# Side-chain swaps in a minibinder against a SAV-6107-like HEPN domain

The target was the SAV-6107-like HEPN domain-containing protein from Corynebacterium.

Target sequence: MGQVISATARRTQRQGGQPSKRQRFLTQAALLLADARADAGNGRMDQALEKAYQAGLRTAGACVAASATVSKRRRLPSSAWDRLVLVGAEEKEWAEKFRAYSRTRSRLASGIDREVADQVVFDLMDLAARFLEMAETGTHDFDGLGDQAA

Starting minibinder: EEKVSPEDEEDILLDLISMFKRYDPKGDDSKKGKQVFFAKDLYGVSEKLAKKFYKEAKKRYRRMLAQ

The two are predicted to dock like this:
């Protein structure tokens, strides 16, 4: 009967109503990460990187949607990362880490680069997974990204 | 009145191109409503601007398919 389901998906199903914007974005991020892992496992590293980056974008959208500070503003920048910066100082650090991948993403999508190093993809997927976990649970450990094996 | 920097526009276009690859690989508008909604929802742009970005992303994506 049961398959593994994210906590967000379970909560949405139980209510029987419309999921919040935060919940929709978190669900999207989880699905994107699952697909990124499948792509990486099949050697499709450019696709895995793109989906991991998008998972970060969706997670940022969830944080913004849940922010009382951002909800009070009449005007918001169009950039997901610039909106995330408005949430708070910890969110600014997340935004900066993801933006470091923007050029790599752009070059792969445009065909300027035809390949990407596996470690770059694994690092971005790990970053996205840690960001998603923080957004789902409210973790306090933003400064430890990518260093857990050091 | 609605302004988007060239860098942010590129991020939005790449997101939309990626959505073509995942949800509408033929580029035949089968998921246009969902793509336009996601651009509005995630990036907070107007429906008019979201449709403009969708059209540009579709043009790029279909050009990529022709390669």
């Amino acid at each position: 009967m049961g398959q593994v389901i994210s906590a967000t998906a379970r909560r949405t199903q139980r209510q029987g109503g419309q999921p919040s914007k935060r919940q929709r974005f978190l669900t999207q991020a989880a699905l994107l990460l699952a697909d990124a892992r499948a792509d990486a496992g099949n050697g499709r590293m450019d696709q895995a990187l793109e989906k991991a980056y998008q998972a970060g974008l969706r997670t940022a959208g969830a944080c913004v949607a849940a922010s009382a500070t951002v909800s009070k503003r009449r005007r918001l920048p169009s950039s997901a990362w610039d909106r995330l910066v408005l949430v708070g100082a910890e969110e600014k650090e997340w935004a900066e880490k993801f933006r470091a991948y923007s050029r790599t993403r752009s070059r792969l999508a445009s065909g300027i680069d035809r390949e990407v190093a596996d470690q770059v993809v694994f690092d971005l997927m790990d970053l996205a997974a840690r960001f998603l976990e923080m957004a789902e649970t409210g973790t306090h450990d933003f400064d430890g990204l990518g260093d857990q094996a050091a | 009145e609605e302004k988007v920097s060239p860098e942010d526009e590129e991020d939005i276009l790449l997101d939309l191109i990626s959505m073509f690859k995942r949800y509408d690989p033929k580029g035949d508008d089968s998921k246009k409503g969902k793509q336009v909604f996601f651009a509005k929802d995630l990036y907070g742009v107007s429906e008019k601007l979201a449709k403009k970005f969708y059209k540009e992303a579709k043009k790029r994506y279909r050009r990529m398919l022709a390669q």

All structures and outcomes described here were predicted by computation, and none was measured in an experiment.

## The binder's two contact helices

The first variant combined E1V, L14I and L42I, and was disfavored by the calculation. In the starting design, binder L14 on the first helix rested against target R105, S106 and A109, while L42 on the second helix lay against target F25, L57 and R58. E1, in the terminal loop, only grazed the target. The variant had no reliable docked structure. Isoleucine branches closer to the backbone than leucine and may have fitted these sites less well, but no single swap could be blamed.

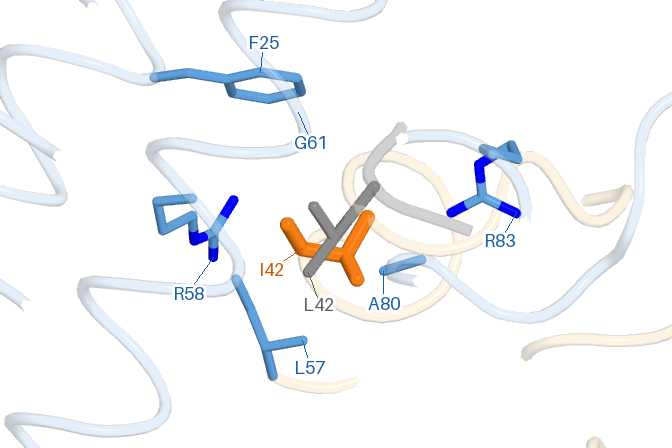
L42I beside target F25, L57 and R58, with the old side chain in gray, the new one in orange and target residues in blue. These views use one predicted model apiece and draw its polar contacts as dashes; the text follows the consensus of the predictions, so the two can differ.

A variant carrying S18N, D41M and L42M was also disfavored. Binder S18 had hydrogen-bonded to target E50 and Q54, and binder D41 had formed salt bridges with target K21 and R24. Methionine cannot replace that charge pairing, which was one plausible cost, although the complex was too uncertain to show what any of the new side chains did.

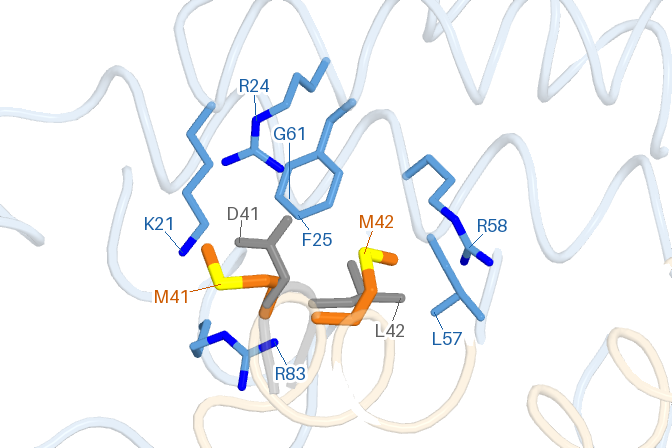
L42M and D41M laid onto the earlier design's pose, near target K21, R24, F25 and L57.

R22M alone left the calculation essentially indifferent, so the starting design remained the running best. On the binder's first helix, R22 had hydrogen-bonded to target Q54, whereas the methionine found no steady partner. Binder V4 also left target S78, and binder E10 lost its hydrogen bond to target S106. These contacts appeared dispensable in this setting.

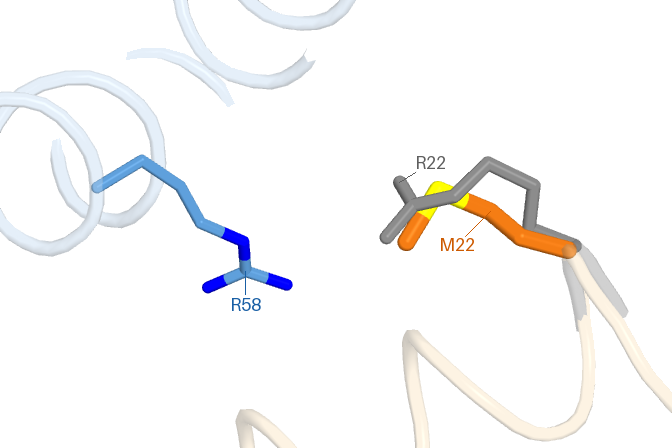
R22M near target R58, with the old binder laid onto the new pose.

The calculation disfavored the combination of D11S, L14Y and D41S, and could not place the binder with confidence. D11 had made only glancing contact from the first helix. The other swaps put a bulky ring where leucine had met target R105, S106 and A109, and removed the charge facing target K21 and R24. Either could have contributed.

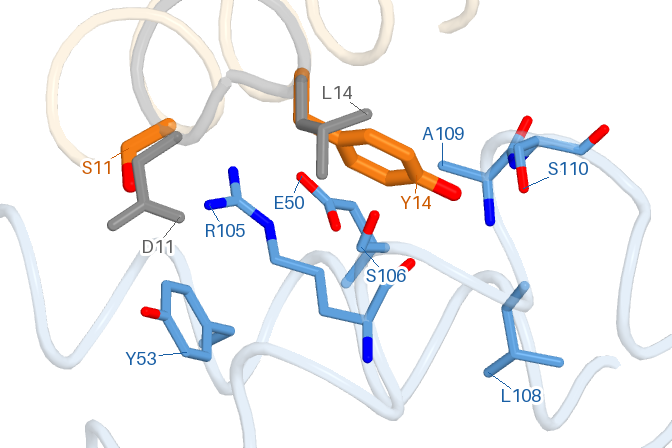
L14Y and D11S laid onto the earlier design's pose, near target Y53, R105, S106 and A109.

D11E, R22M and L42Y together were strongly favored by the calculation, and this variant became the running best. With a reach longer by one carbon, binder E11 lay against target S79 and hydrogen-bonded to it and to the backbone of A80. Binder M22 now rested on target L32 and K51. Binder Y42 kept the leucine's contacts with target F25 and L57 and its backbone bond to R83, traded R58 for G61 and A80, and added a hydrogen bond to the backbone of L57. Glycine leaves room on a helix surface, which may suit a flat ring tipped with a hydroxyl.

Meanwhile, binder D8 lost its bonds to target S79 and R99, and binder E10 its bond to target S106. The earlier neutrality of R22M pointed toward positions 11 and 42 as the source of the gain, but the shares of the three swaps were not resolved.

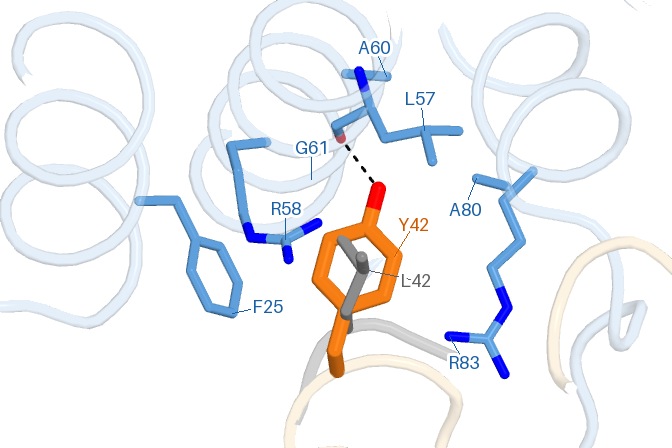
L42Y among target F25, L57, G61, A80 and R83.

On this new background, E1W, D41I and G44D were strongly disfavored, and no dependable complex emerged. Binder E1 had lacked a steady partner, and G44, in the loop after the second helix, had only brushed target R83. Losing the salt bridges from D41 to target K21 and R24 was a likely cost, though replacing a flexible loop glycine might also have mattered.

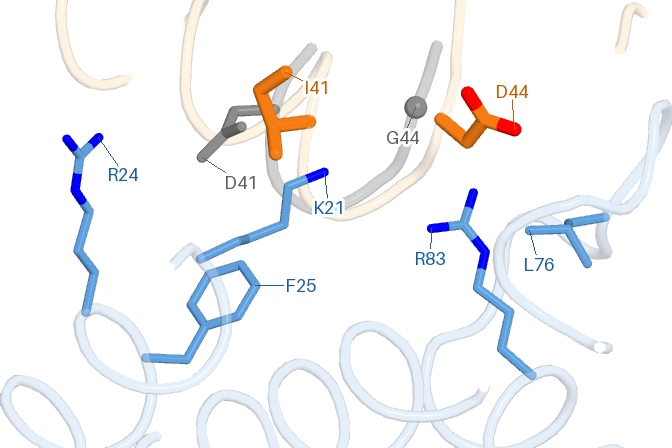
D41I and G44D near target K21, R24 and R83.

## The first helix and its flanking target surfaces

The single swap L14M was disfavored by the calculation. Methionine still lay against target R105 but lost the leucine's contacts with S106 and A109, and binder E11 lost its hydrogen bond to target S79. Both side chains are hydrophobic, so the difference probably lay in shape, with the compact fork of leucine covering this patch better than an unbranched chain.

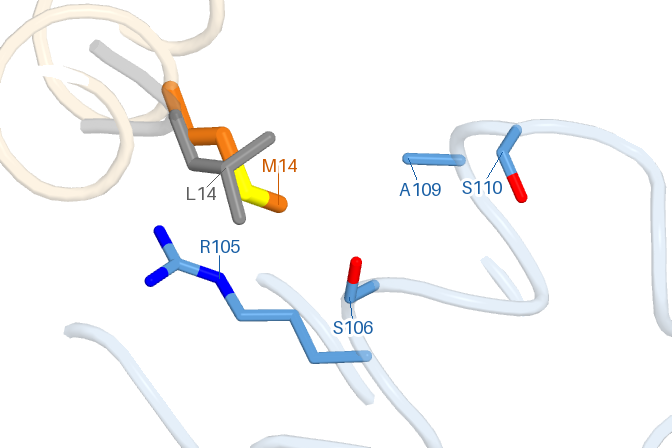
L14M beside target R105, S106 and A109.

The calculation strongly disfavored I12S, which left the binding arrangement uncertain. Binder I12 had no steady target contact, so the interface did not explain the result. A small polar residue may have weakened the first helix or its packing within the binder.

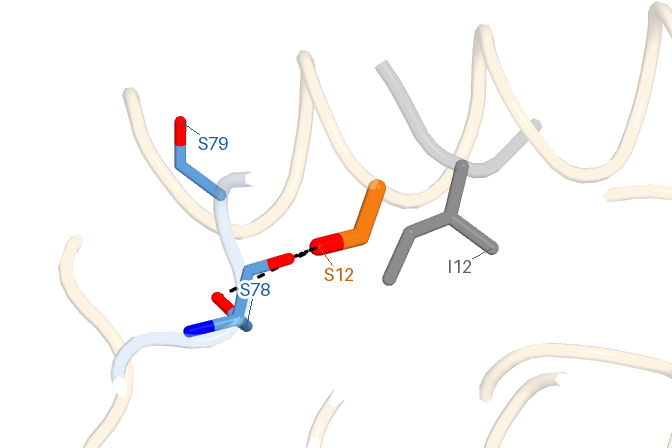
I12S with target S78 and S79.

M22W was strongly disfavored as well. The flexible binder methionine had settled against target L32 and K51, whereas the tryptophan variant could not be docked convincingly. Since both arginine and methionine had been tolerated here, the site may accept a slender chain more readily than a broad, rigid ring.

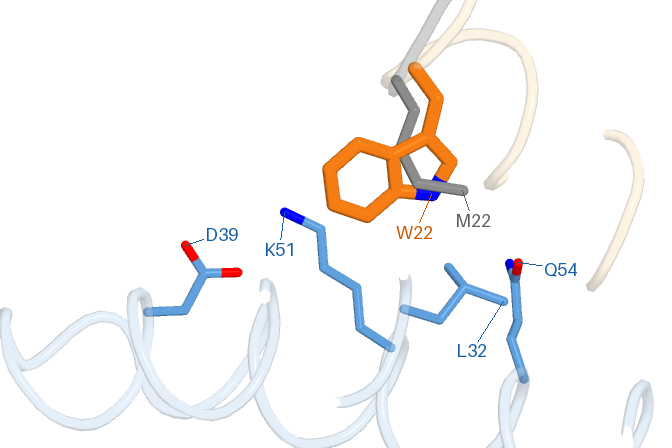
M22W laid onto the earlier design's pose, near target L32, K51 and Q54.

One position earlier in the binder, K21V was strongly disfavored by the calculation. The lysine had reached from the first helix to hydrogen-bond with the backbone of target A109. Valine is short and has no side-chain donor, which may explain why no trustworthy complex was obtained.

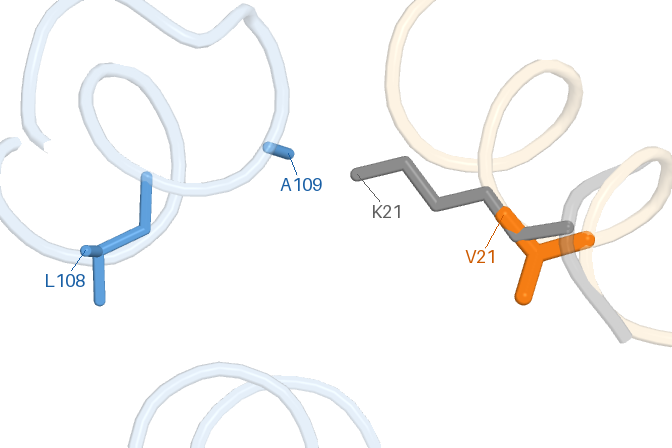
K21V laid onto the earlier design's pose, near target L108 and A109.

Reversing the charge at the same binder position, with K21E, was also strongly disfavored and again left the placement unresolved. Target A109 lies near the end of a helix, where exposed backbone carbonyls suit a positive hydrogen-bond donor. Glutamate is polar but offers neither property, so polarity alone seemed insufficient.

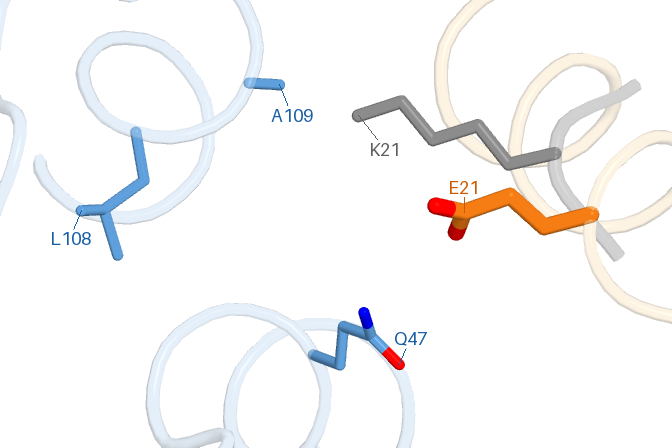
K21E near target Q47, L108 and A109.

## The target's basic patch and the surface around S79

D41R, on the binder's second helix, was strongly disfavored by the calculation. The aspartate had paired with target K21 and R24, and arginine would bring a positive charge up to those same basic residues. Repulsion was the natural inference, although there was no reliable structure in which to see it. Because this swap stood alone, it supported the suspicion that losing D41 had hurt the earlier combinations.

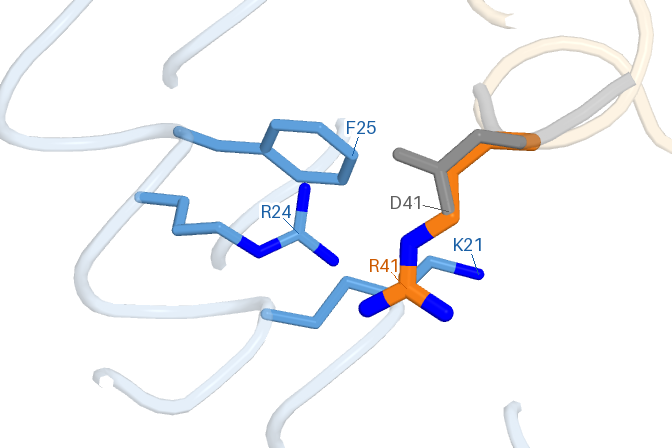
D41R laid onto the earlier design's pose, facing target K21, R24 and F25.

The calculation strongly disfavored a variant with E11S, L14A and K21Q, in which the binder shifted on the target. Binder S11 bonded to target R105 in place of S79 and A80, A14 only skimmed the surface, and Q21 did not keep the bond to target A109. Binder S18 also lost target E50. New salt bridges, from binder E7 to target R99 and from binder D8 to target R83, did not compensate. Shortening several contacting side chains at once probably loosened the seating of the first helix.

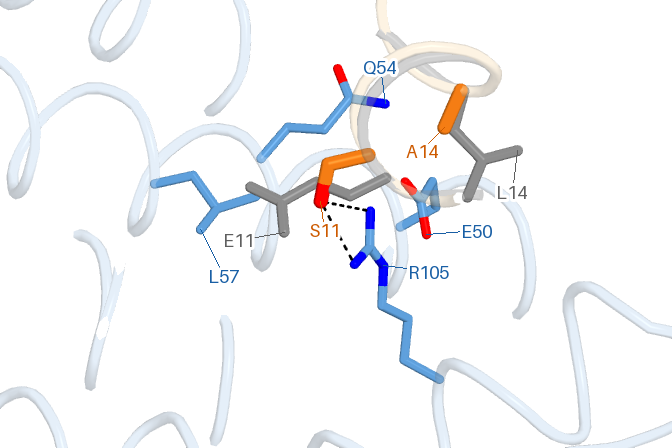
E11S and L14A near target E50, Q54 and R105, with the old binder laid onto the new pose.

D8W, E10Q and E11M were strongly disfavored as a group, yielding no credible docked structure. Binder D8 had lain against target S78 and S79, while E10 had scarcely reached target S106. Tryptophan may have crowded the serine loop, and methionine could not reproduce the hydrogen bonds of E11, but these effects could not be separated.

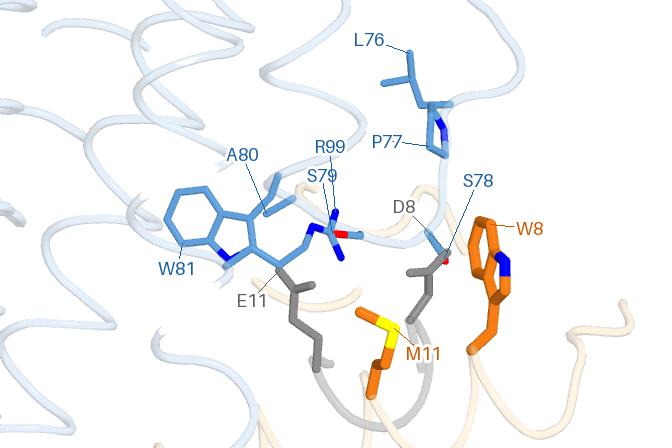
D8W and E11M near target S78, S79, A80 and W81.

Tested alone, E11L was disfavored by the calculation. Binder L11 still touched target S79, but the hydrogen bonds to S79 and the backbone of A80 were gone. This suggested that the position needed a polar tip able to reach those groups, and that simply occupying the space was not enough.

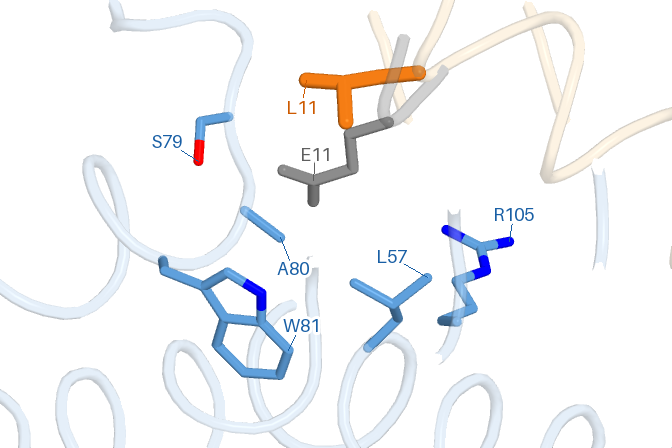
E11L beside target S79, A80 and W81.

The calculation favored D15N, which was carried forward into the running best. In the middle of the first helix, binder D15 had a salt bridge with target R58 and a hydrogen bond to Q54, but also sat close to the like charge of target E50. Asparagine gave up those interactions and hydrogen-bonded to target R105, while binder Y43 gained contact with target S78. On a surface of mixed charge, a neutral amide may have gained more by avoiding repulsion than it lost with the salt bridge.

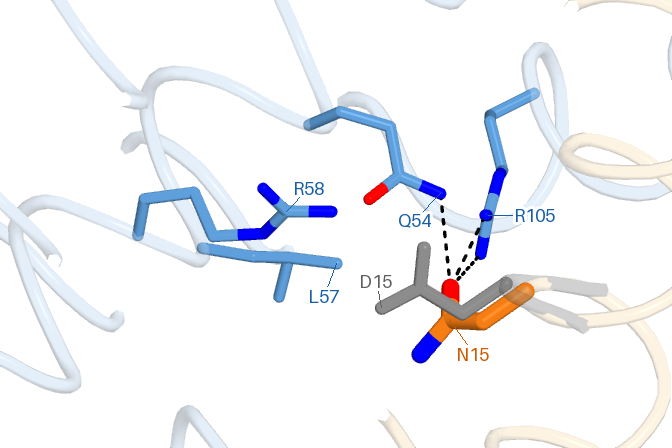
D15N among target Q54, L57, R58 and R105.

Against that running best, K3S, E11L and D41Y were strongly disfavored, and the position of the binder became uncertain. Binder K3, in the terminal loop, had no steady target contact. The other swaps removed the glutamate bonded to target S79 and A80 and the aspartate paired with target K21 and R24, in keeping with the earlier single swaps at both positions.

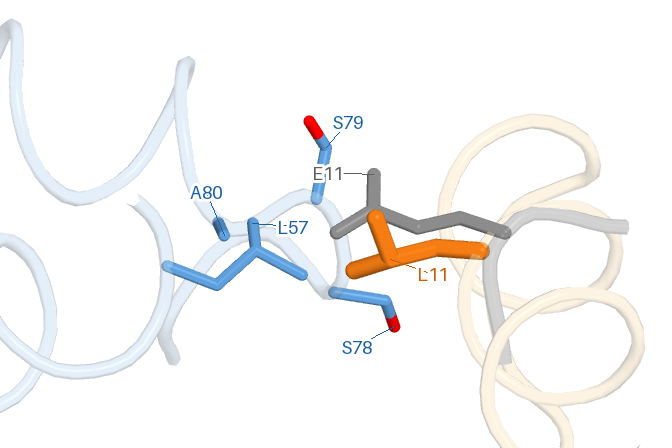
E11L laid onto the earlier design's pose, near target S78, S79 and A80.

D8S was favored by the calculation and entered the running best. Like the aspartate, binder S8 lay against target S78 and hydrogen-bonded to the backbone of S79, but it put no negative charge beside target D82. Binder Y42 gained a hydrogen bond to the backbone of target G61, while binder Y43 left target S78. Relief of repulsion was a plausible explanation, though an incomplete one, since binder E7 now came close to D82.

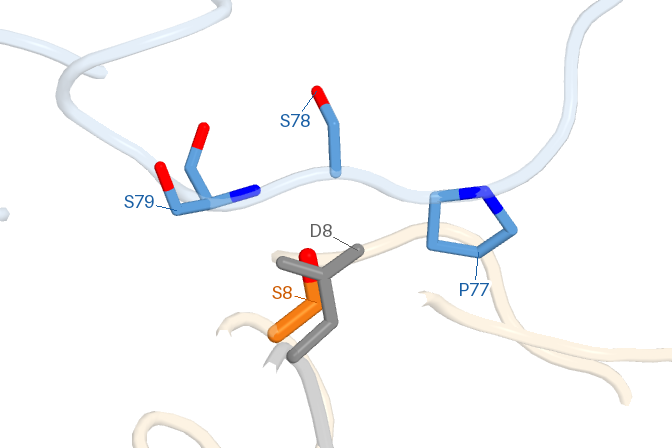
D8S beside target P77, S78 and S79.

## What the target wants from a binder

The best design overall carried D8S, D11E, D15N, R22M and L42Y. The calculation strongly favored it over the starting design and modelled its interface with confidence.

Final minibinder: EEKVSPESEEEILLNLISMFKMYDPKGDDSKKGKQVFFAKDYYGVSEKLAKKFYKEAKKRYRRMLAQ

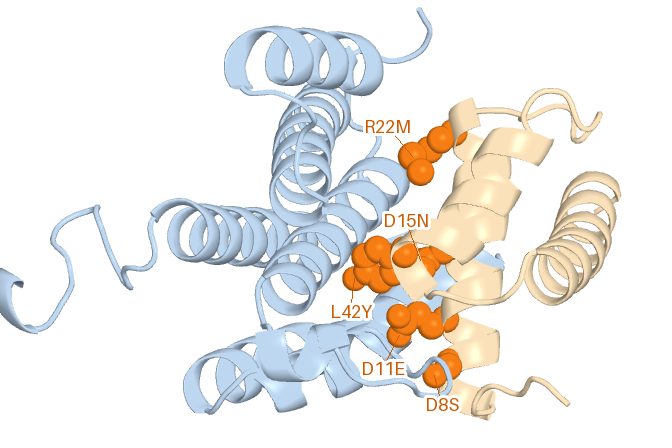
The whole final complex, with the target in pale blue, the binder in pale orange and side chains that differ from the start as orange spheres.

Along the binder's first helix, the predictions favored a small neutral residue at position 8 against the target's S78 and S79 loop, glutamate at 11 reaching the backbone of target A80, and leucine at 14 against target R105 and S106. They also favored a neutral amide at 15, lysine at 21 for the backbone of target A109, and isoleucine at 12 despite its lack of steady contact. Methionine suited position 22 beside target K51. Binder S18 bonded to target E50 in the final model, but was never changed alone.

On the second helix, the predictions favored aspartate at 41, facing target K21 and R24. Tyrosine at 42, introduced with other swaps, covered target F25, L57, G61 and A80 and bonded to the target backbone, while the backbones of binder Y42 and Y43 engaged target R83.

The calculation argued against a positive charge at 41, a large ring at 22, a purely hydrophobic side chain at 11 and loss of the lysine at 21. It also preferred neutral polar groups to aspartate at 8 and 15, near target D82 and E50, even where that meant giving up a salt bridge.